# Reading a minibinder interface on Csd1

The target is the CRISPR-associated protein Csd1 from Eubacterium, possibly a single domain of it: MGLNQETNNEAYVLGRIFSVIEDIQKTAKPKIVSNIADQCFSTACMKPLSVFPFIINQSSLWMREIGYKKPEKKEIYKEILINLYAKLTGGTELTYPKTLRIEEQGTFQFGYFHQKNEMAQYF

The starting design is a 73-residue helical minibinder: MTAIERFLADFERQAQRLGPEARRRVLEFVLEQRREGRELSKAELLRAVQAILREAPGDREAKDDFFDFFMFN

In silico complex, binder last:
Amino acid sequence: MGLNQETNNEAYVLGRIFSVIEDIQKTAKPKIVSNIADQCFSTACMKPLSVFPFIINQSSLWMREIGYKKPEKKEIYKEILINLYAKLTGGTELTYPKTLRIEEQGTFQFGYFHQKNEMAQYF
Amino acid sequence: MTAIERFLADFERQAQRLGPEARRRVLEFVLEQRREGRELSKAELLRAVQAILREAPGDREAKDDFFDFFMFN
């Protein structure tokens, strides 16, 4: 079995979403010294419920700034996020696990780096 | 609650800045889905509303603010 058998796995997709939000922050705040990965990657990986509601909420403010400066890039982020939301199937709302098991934390990290590499194709 | 019910619960408040045509098109679409008993996921609902707003007349900033609310909440 390949290591990527859980492409729609919740932890994998959350890692991908974290990477997108990090890129959104960098685009909105290009001079920032300490980004969300520096501040909360480990916590997001271990306790998604403690981090994701906050960074998702902050993303709306960052997307508004991007919309003024780089509206084409904002549209790309929208498309990426909607597609990732679709992979978190099973509900009408986004929900976040309180904690991730050690194996799932590794899966989160794979999702994060995979998405980071993919976004080079969009930009 | 379904994604449609959640969307409708906030719709009136969030649609205040939408022009009347954009508001009408979004609301009519969503109510038709509910009438037909369709269970759209959040992603499906966002995709459809995005397409409607792209074609509707009105202020881009108002449409973006409306969409972003549902995208991130």
């Amino acid at each position: 079995m390949g290591l990527n058998q859980e492409t729609n796995n919740e932890a994998y997709v959350l890692g991908r979403i974290f990477s997108v939000i990090e890129d959104i922050q960098k685009t909105a705040k290009p001079k920032i010294v300490s980004n969300i990965a520096d501040q909360c990657f480990s916590t997001a990986c271990m306790k998604p419920l403690s981090v994701f509601p906050f960074i998702i909420n902050q993303s709306s403010l960052w997307m508004r700034e991007i919309g003024y400066k780089k509206p084409e890039k904002k549209e790309i982020y929208k498309e990426i996020l909607i597609n990732l939301y679709a992979k978190l199937t099973g509900g009408t709302e986004l929900t976040y696990p309180k904690t991730l098991r050690i194996e799932e934390q590794g899966t989160f990290q794979f999702g994060y780096f995979h998405q980071k590499n993919e976004m080079a194709q969009y930009f | 609650m379904t994604a449609i019910e959640r969307f409708l619960a906030d719709f009136e408040r969030q649609a205040q800045r939408l022009g009347p045509e954009a508001r009408r098109r979004v609301l009519e679409f969503v109510l038709e889905q509910r009438r037909e008993g369709r269970e759209l996921s959040k992603a499906e609902l966002l995709r459809a509303v995005q397409a409607i707003l792209r074609e509707a007349p009105g202020d881009r900033e108002a449409k973006d603010d409306f969409f972003d609310f549902f995208m991130f909440n």

The site on the target includes a helical stretch from I56 to Y68, another from P71 to A86, and a loop from G90 to L94. It mixes nonpolar residues such as I56, M63, L81 and I82 with charged ones such as R64, K74, K78 and E79. The binder meets it mainly through helices 3 and 4.

All structures and binding effects described here come from computation, not experiment. Every substitution is in the binder, and each variant is compared with the baseline, the best design up to that point.

## The faces of binder helices 3 and 4

Q: R47, in helix 3, forms a salt bridge with target E79, packs against I82 and hydrogen-bonds to N83. Would R47H be worth keeping for predicted binding?

A: No, predicted binding declines. Histidine still lies against I82 but loses both polar contacts. Binder R54 also loses its bridge to E79, and binder A43 and L46 leave target Y85. A shorter, mostly uncharged side chain probably cannot replace arginine here.

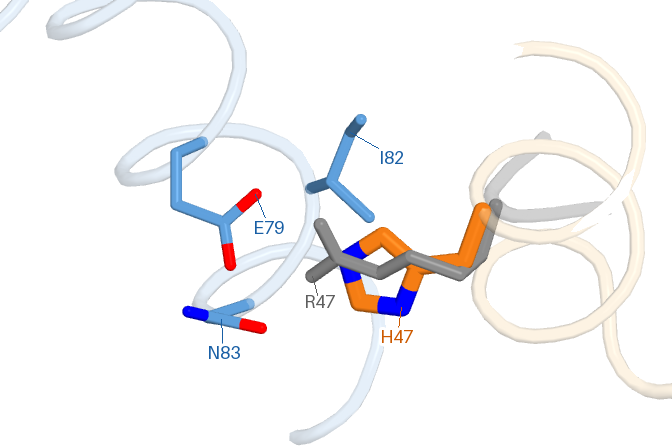
R47H near target E79, I82 and N83, with the old side chain gray, the new one orange and target residues blue. Here and below, any dashes link polar atoms that lie close in one sampled model; the text counts only contacts that most of the models share.

Q: F72, in helix 4, nestles among target I56, S59, S60, M63 and L81. State whether F72Y is favourable or unfavourable for modelled binding.

A: Strongly unfavourable. Tyrosine touches I56 and Y85 and hydrogen-bonds to S59, but leaves S60, M63 and L81. Binder R6, A43 and L46 lose contacts too. The hydroxyl may be hard to bury in this largely nonpolar pocket, displacing the ring.

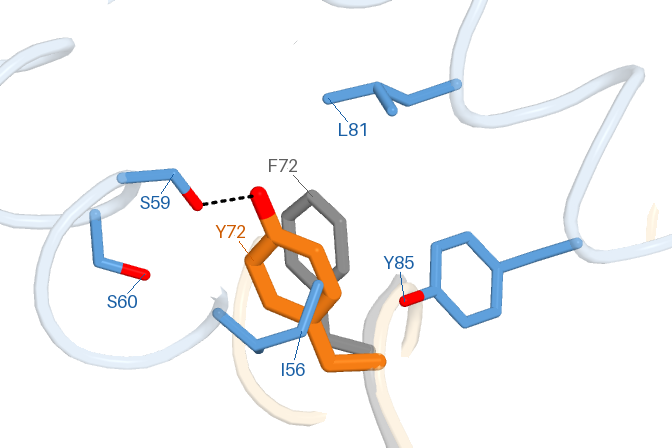
F72Y with target I56, S59, S60, L81 and Y85, the old binder laid onto the new pose.

Q: R47N replaces the arginine that spans target E79, I82 and N83. Is this variant predicted to bind worse than the baseline?

A: Yes, worse. Asparagine only grazes I82, and the bridges from binder R54 to target E79 and binder D64 to target K78 disappear. As with histidine, the likely shortfall is reach and positive charge.

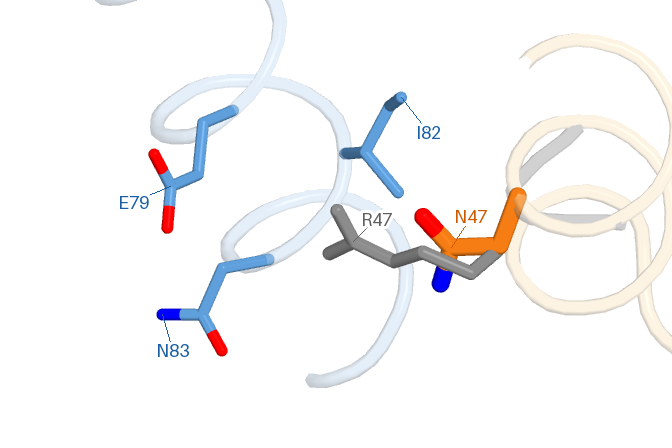
R47N beside target E79, I82 and N83.

Q: K42, in helix 3, lightly brushes target Y85, G91, T92 and L94. If K42E were adopted, would the predictions support keeping it?

A: No, computed binding falls. Glutamate sits against target E93, and although binder N73 gains a hydrogen bond to target N57, binder L46 and M71 lose packing on I82 and Y85, respectively. Placing one acid beside another may unsettle this edge.

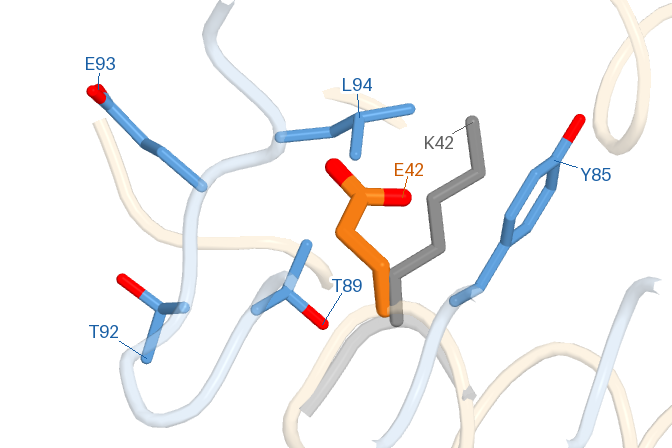
K42E with target Y85, T89, T92, E93 and L94.

Q: D68, in helix 4, makes a salt bridge with target K74. Is D68E expected to be favourable or unfavourable for binding?

A: Very unfavourable. The complex can no longer be placed with confidence, so no new contacts can be read. Since the charge is unchanged, the extra methylene may be more than this position can accommodate.

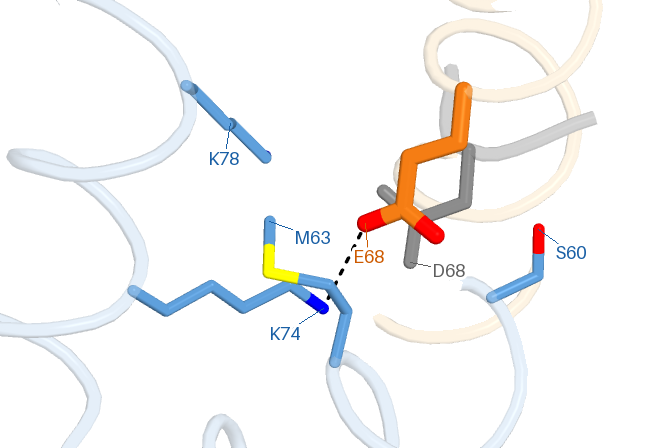
D68E near target S60, M63, K74 and K78.

Q: M71, in helix 4, packs against target K78, L81, I82 and Y85, with a backbone hydrogen bond to Y85. Does M71L bind worse than the baseline in the model?

A: No, it is predicted to bind better, and it becomes the baseline. Leucine keeps K78, L81 and the hydrogen bond while giving up packing on I82 and Y85, and binder K42 settles against Y85. With fewer partners at position 71, the benefit may come from a less flexible side chain that fits well.

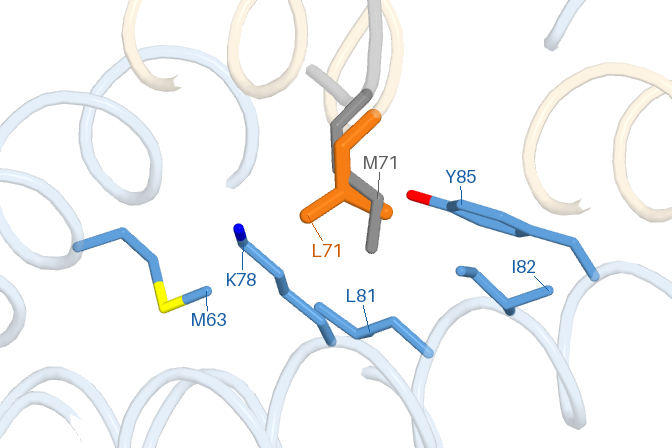
M71L among target M63, K78, L81, I82 and Y85.

Q: Binder M1 makes a backbone hydrogen bond to target T92. In helix 4, R60 skims target P71 and D65 pairs with target R64. Would M1S/R60Y/D65E be worth adopting for predicted binding?

A: No, predicted binding weakens. Y60 hydrogen-bonds to target E75, but S1 has no lasting contact and E65 hardly reaches R64. Binder S41 gains target G91 while binder A3 loses T92. The lost contacts may outweigh the new ones, though this variant cannot assign blame to one substitution.

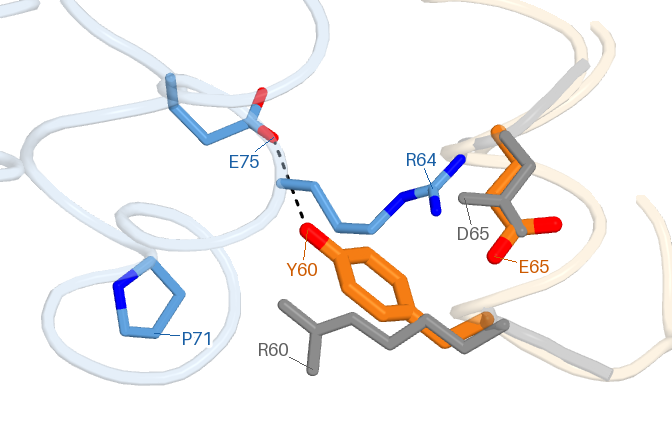
D65E and R60Y with target R64, P71 and E75.

Q: F67, in helix 4, rests against target K78 and I82. State whether the model finds F67M favourable or unfavourable for binding.

A: Markedly unfavourable, and no reliable binding arrangement emerges. A flat, rigid ring can cover the hydrocarbon part of a lysine, and flexible methionine may be a poor replacement for that surface.

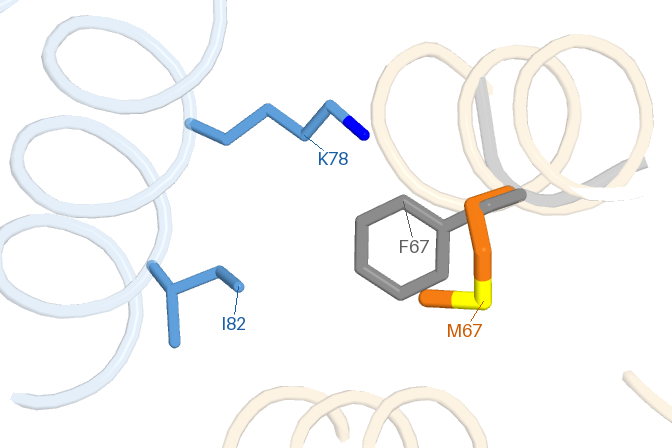
F67M next to target K78 and I82.

Q: E55, in helix 3, has no persistent contact with the target. Is the E55S variant expected to bind worse than the baseline?

A: Yes, worse. Serine makes no lasting contact either, so the interface does not explain the result. Its lower helix propensity is one possibility.

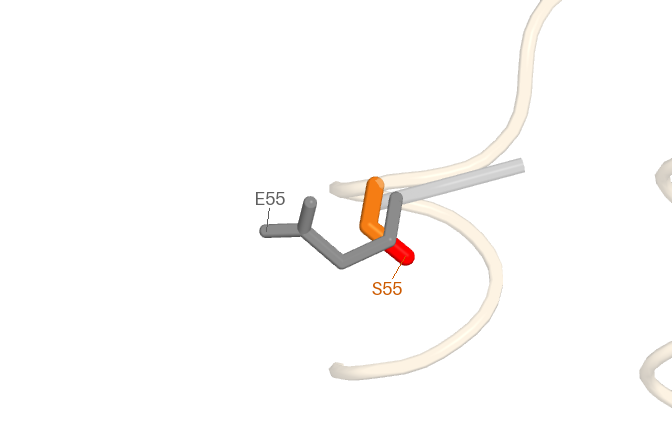
E55S, with no target residue close enough to be drawn.

## Around target L81 and Y85

Q: I4 in helix 1 and L31 in helix 2 make no steady target contact, while L71 packs against target K78 and L81 and hydrogen-bonds through the backbone to Y85. Would I4F/L31A/L71I be worth keeping for modelled binding?

A: No, modelled binding drops sharply and the binder's placement becomes uncertain. L31A might weaken the binder's fold and L71I might disturb the interface, but this variant cannot separate the three substitutions.

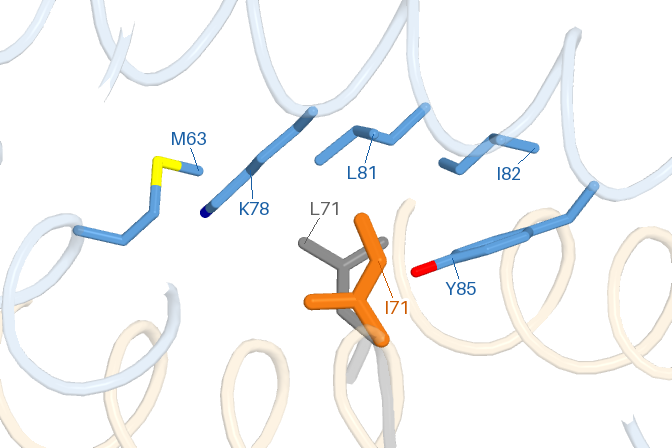
L71I with target M63, K78, L81, I82 and Y85.

Q: L71I alone changes the leucine that contacts target K78, L81 and Y85. Is it favourable or unfavourable for predicted binding?

A: Strongly unfavourable. Isoleucine still touches K78 and L81, but the hydrogen bond to Y85 is gone. Binder K42 also leaves Y85, and binder M1 and A3 leave T92. Unlike leucine and methionine, isoleucine branches at the beta carbon, which probably crowds the helix backbone. This substitution could suffice to explain the preceding result.

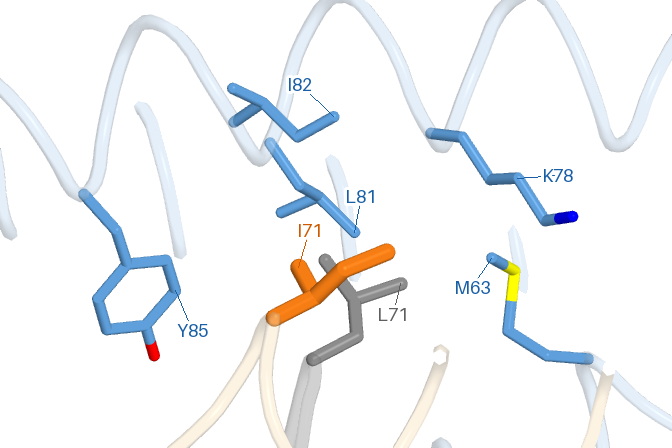
L71I amid target M63, K78, L81, I82 and Y85.

Q: F72W changes the ring held by target I56, S59, S60, M63 and L81. Is this variant computed to bind worse than the baseline?

A: No, better, and it is the new baseline. Tryptophan keeps all those contacts and reaches target I21 and I24, although binder M1 loses its hydrogen bond to T92. The larger ring seems to fill more of the pocket, suggesting that tyrosine's problem is its hydroxyl rather than bulk alone.

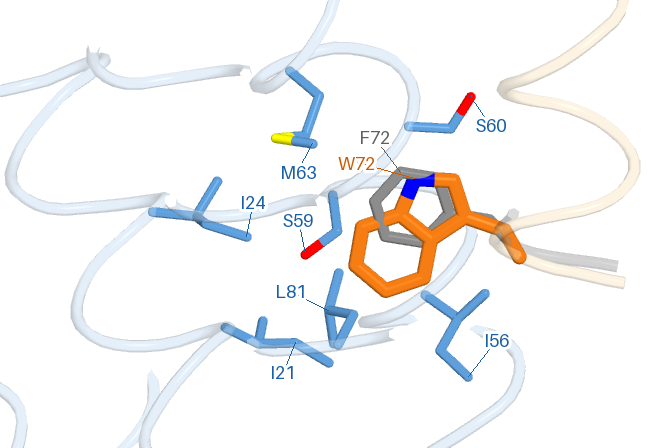
F72W with target I21, I24, I56, S59, S60, M63 and L81.

Q: With W72 in place, L71 still packs against target K78 and L81 and bonds to Y85. Would L71I be worth adopting for predicted binding in this setting?

A: No, predicted binding falls steeply, and the model finds no dependable pose. Beta branching appears to suit position 71 poorly with either neighbouring ring.

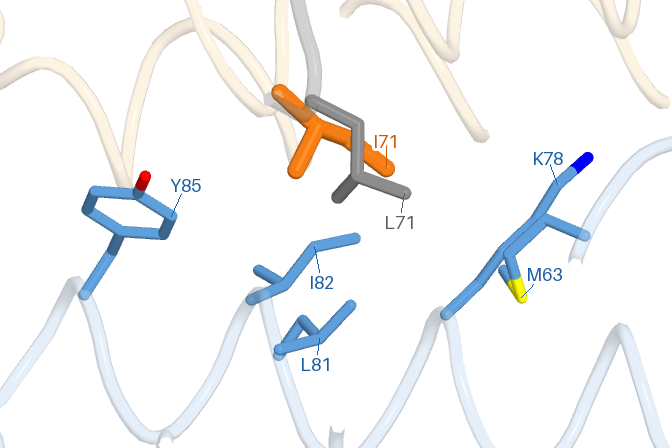
L71I near target M63, K78, L81, I82 and Y85.

## The pocket and the rim of the site

Q: I4 and F11, in helix 1, lack steady target contacts, while W72 fills the pocket as far as target I21 and I24. State whether I4F/F11M/W72F is expected to be favourable or unfavourable for binding.

A: Favourable, and all three carry into the baseline. F4 packs against target T92, M11 has no steady contact, and F72 keeps the pocket except for I21 and I24. Binder F7 and the backbone of binder L40 also engage T92, and binder A3 meets E93. Binder R6 and A43 lose packing on E93 and Y85, respectively. A closer fit to the target loop may outweigh the smaller ring, but no single substitution can be credited.

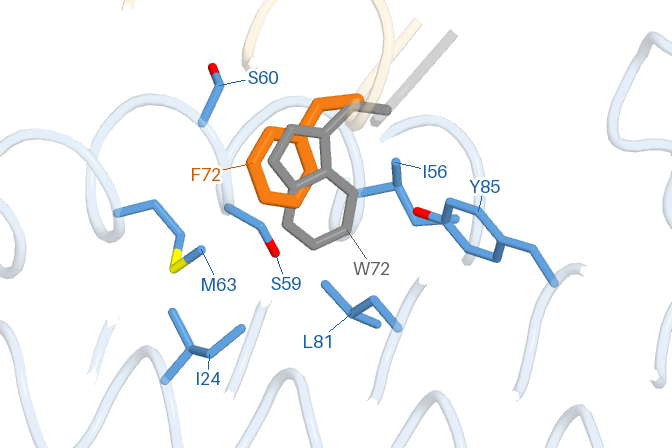
W72F with target I24, I56, S59, S60, M63, L81 and Y85.

Q: D65, in helix 4, forms a salt bridge with target R64. Is D65E alone predicted to bind worse than the baseline?

A: No, they are comparable, and D65 stays. Glutamate holds no steady contact, so this bridge appears dispensable, perhaps because binder E61 also pairs with R64 in the baseline.

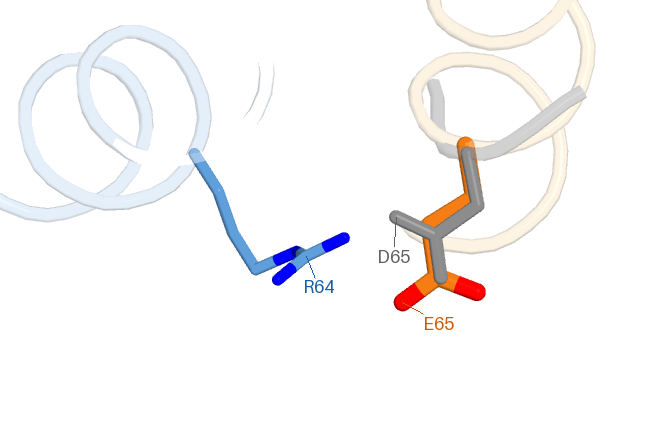
D65E beside target R64.

Q: R54, in helix 3, forms a salt bridge with target E79. Would R54K be worth keeping for computed binding?

A: Not especially; computed binding barely changes, and R54 remains. Lysine loses the bridge, which may matter little because binder R47 and Q50 also engage E79 in the baseline.

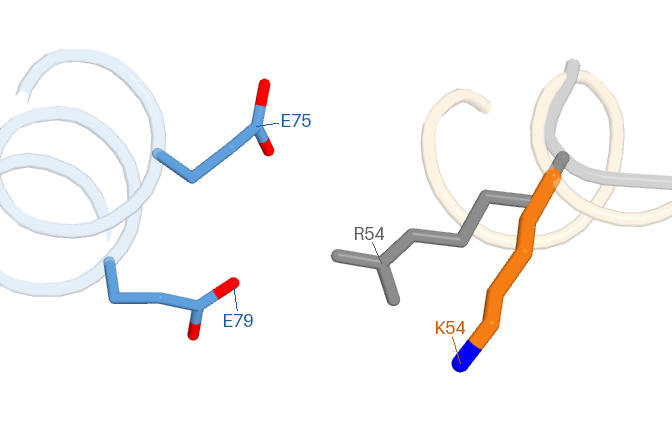
R54K near target E75 and E79.

Q: Binder S41, in a loop, touches target G90. K42 packs against target Y85, T92 and L94 and shares a backbone hydrogen bond with G91, while D64 in helix 4 grazes target K74. Is S41Q/K42Y/D64E favourable or unfavourable for predicted binding?

A: Unfavourable, so the baseline stands. Q41 and Y42 preserve the old contacts, while E64 bridges to K74 but approaches the like charge of target E75. Binder A3 gains T92 and binder F7 loses it. Repulsion or altered loop packing could be responsible, but no substitution is isolated.

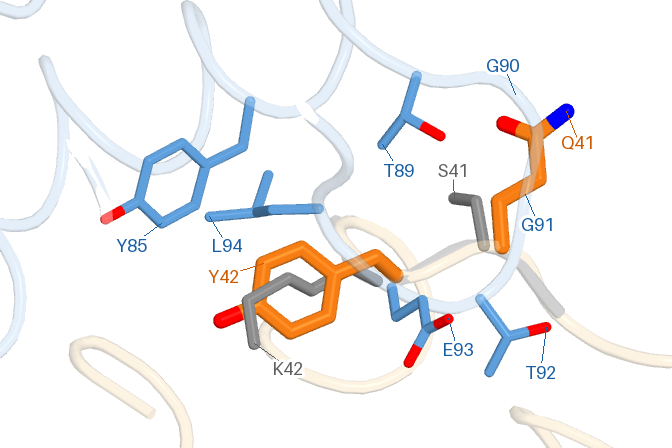
K42Y and S41Q with target Y85 and the loop from T89 to L94.

## What the target wants from a binder

The best design carries I4F/F11M/M71L, has a confidently modelled interface, and is predicted to bind far better than the start: MTAFERFLADMERQAQRLGPEARRRVLEFVLEQRREGRELSKAELLRAVQAILREAPGDREAKDDFFDFFLFN

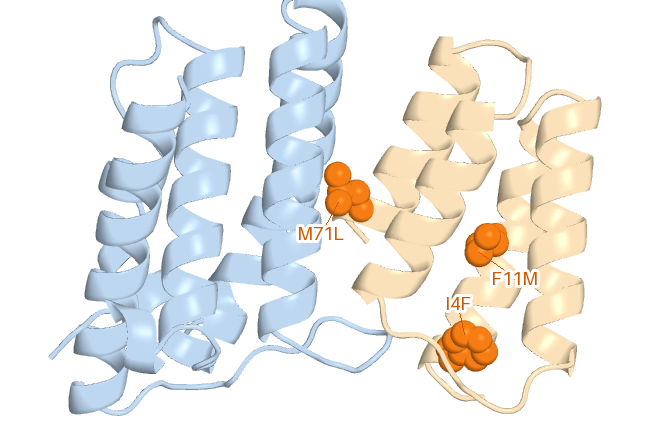
The whole final complex, with the target pale blue, the binder pale orange and side chains that differ from the start as orange spheres.

The predictions favour a nonpolar centre on binder helix 4. Position 72 needs phenylalanine or tryptophan in the pocket of target I56, M63 and L81, with tryptophan ahead when changed alone. Position 71 prefers leucine against target K78 and L81, preserving the backbone hydrogen bond to Y85, and position 67 prefers phenylalanine over K78.

Among charged positions, they favour binder D68 opposite target K74 and binder R47 across target E79, I82 and N83. The bridges from binder R54 and D65 look individually expendable. At the target loop, the best model uses binder K42, the L40 backbone, and the rings of F4 and F7, though the separate value of those rings is untested.

The predictions argue against tyrosine at binder position 72, isoleucine at 71, methionine at 67, glutamate at 68 or 42, histidine or asparagine at 47, and serine at 55. Matching charge or hydrophobicity is not enough here, since length and branching also appear to decide the fit.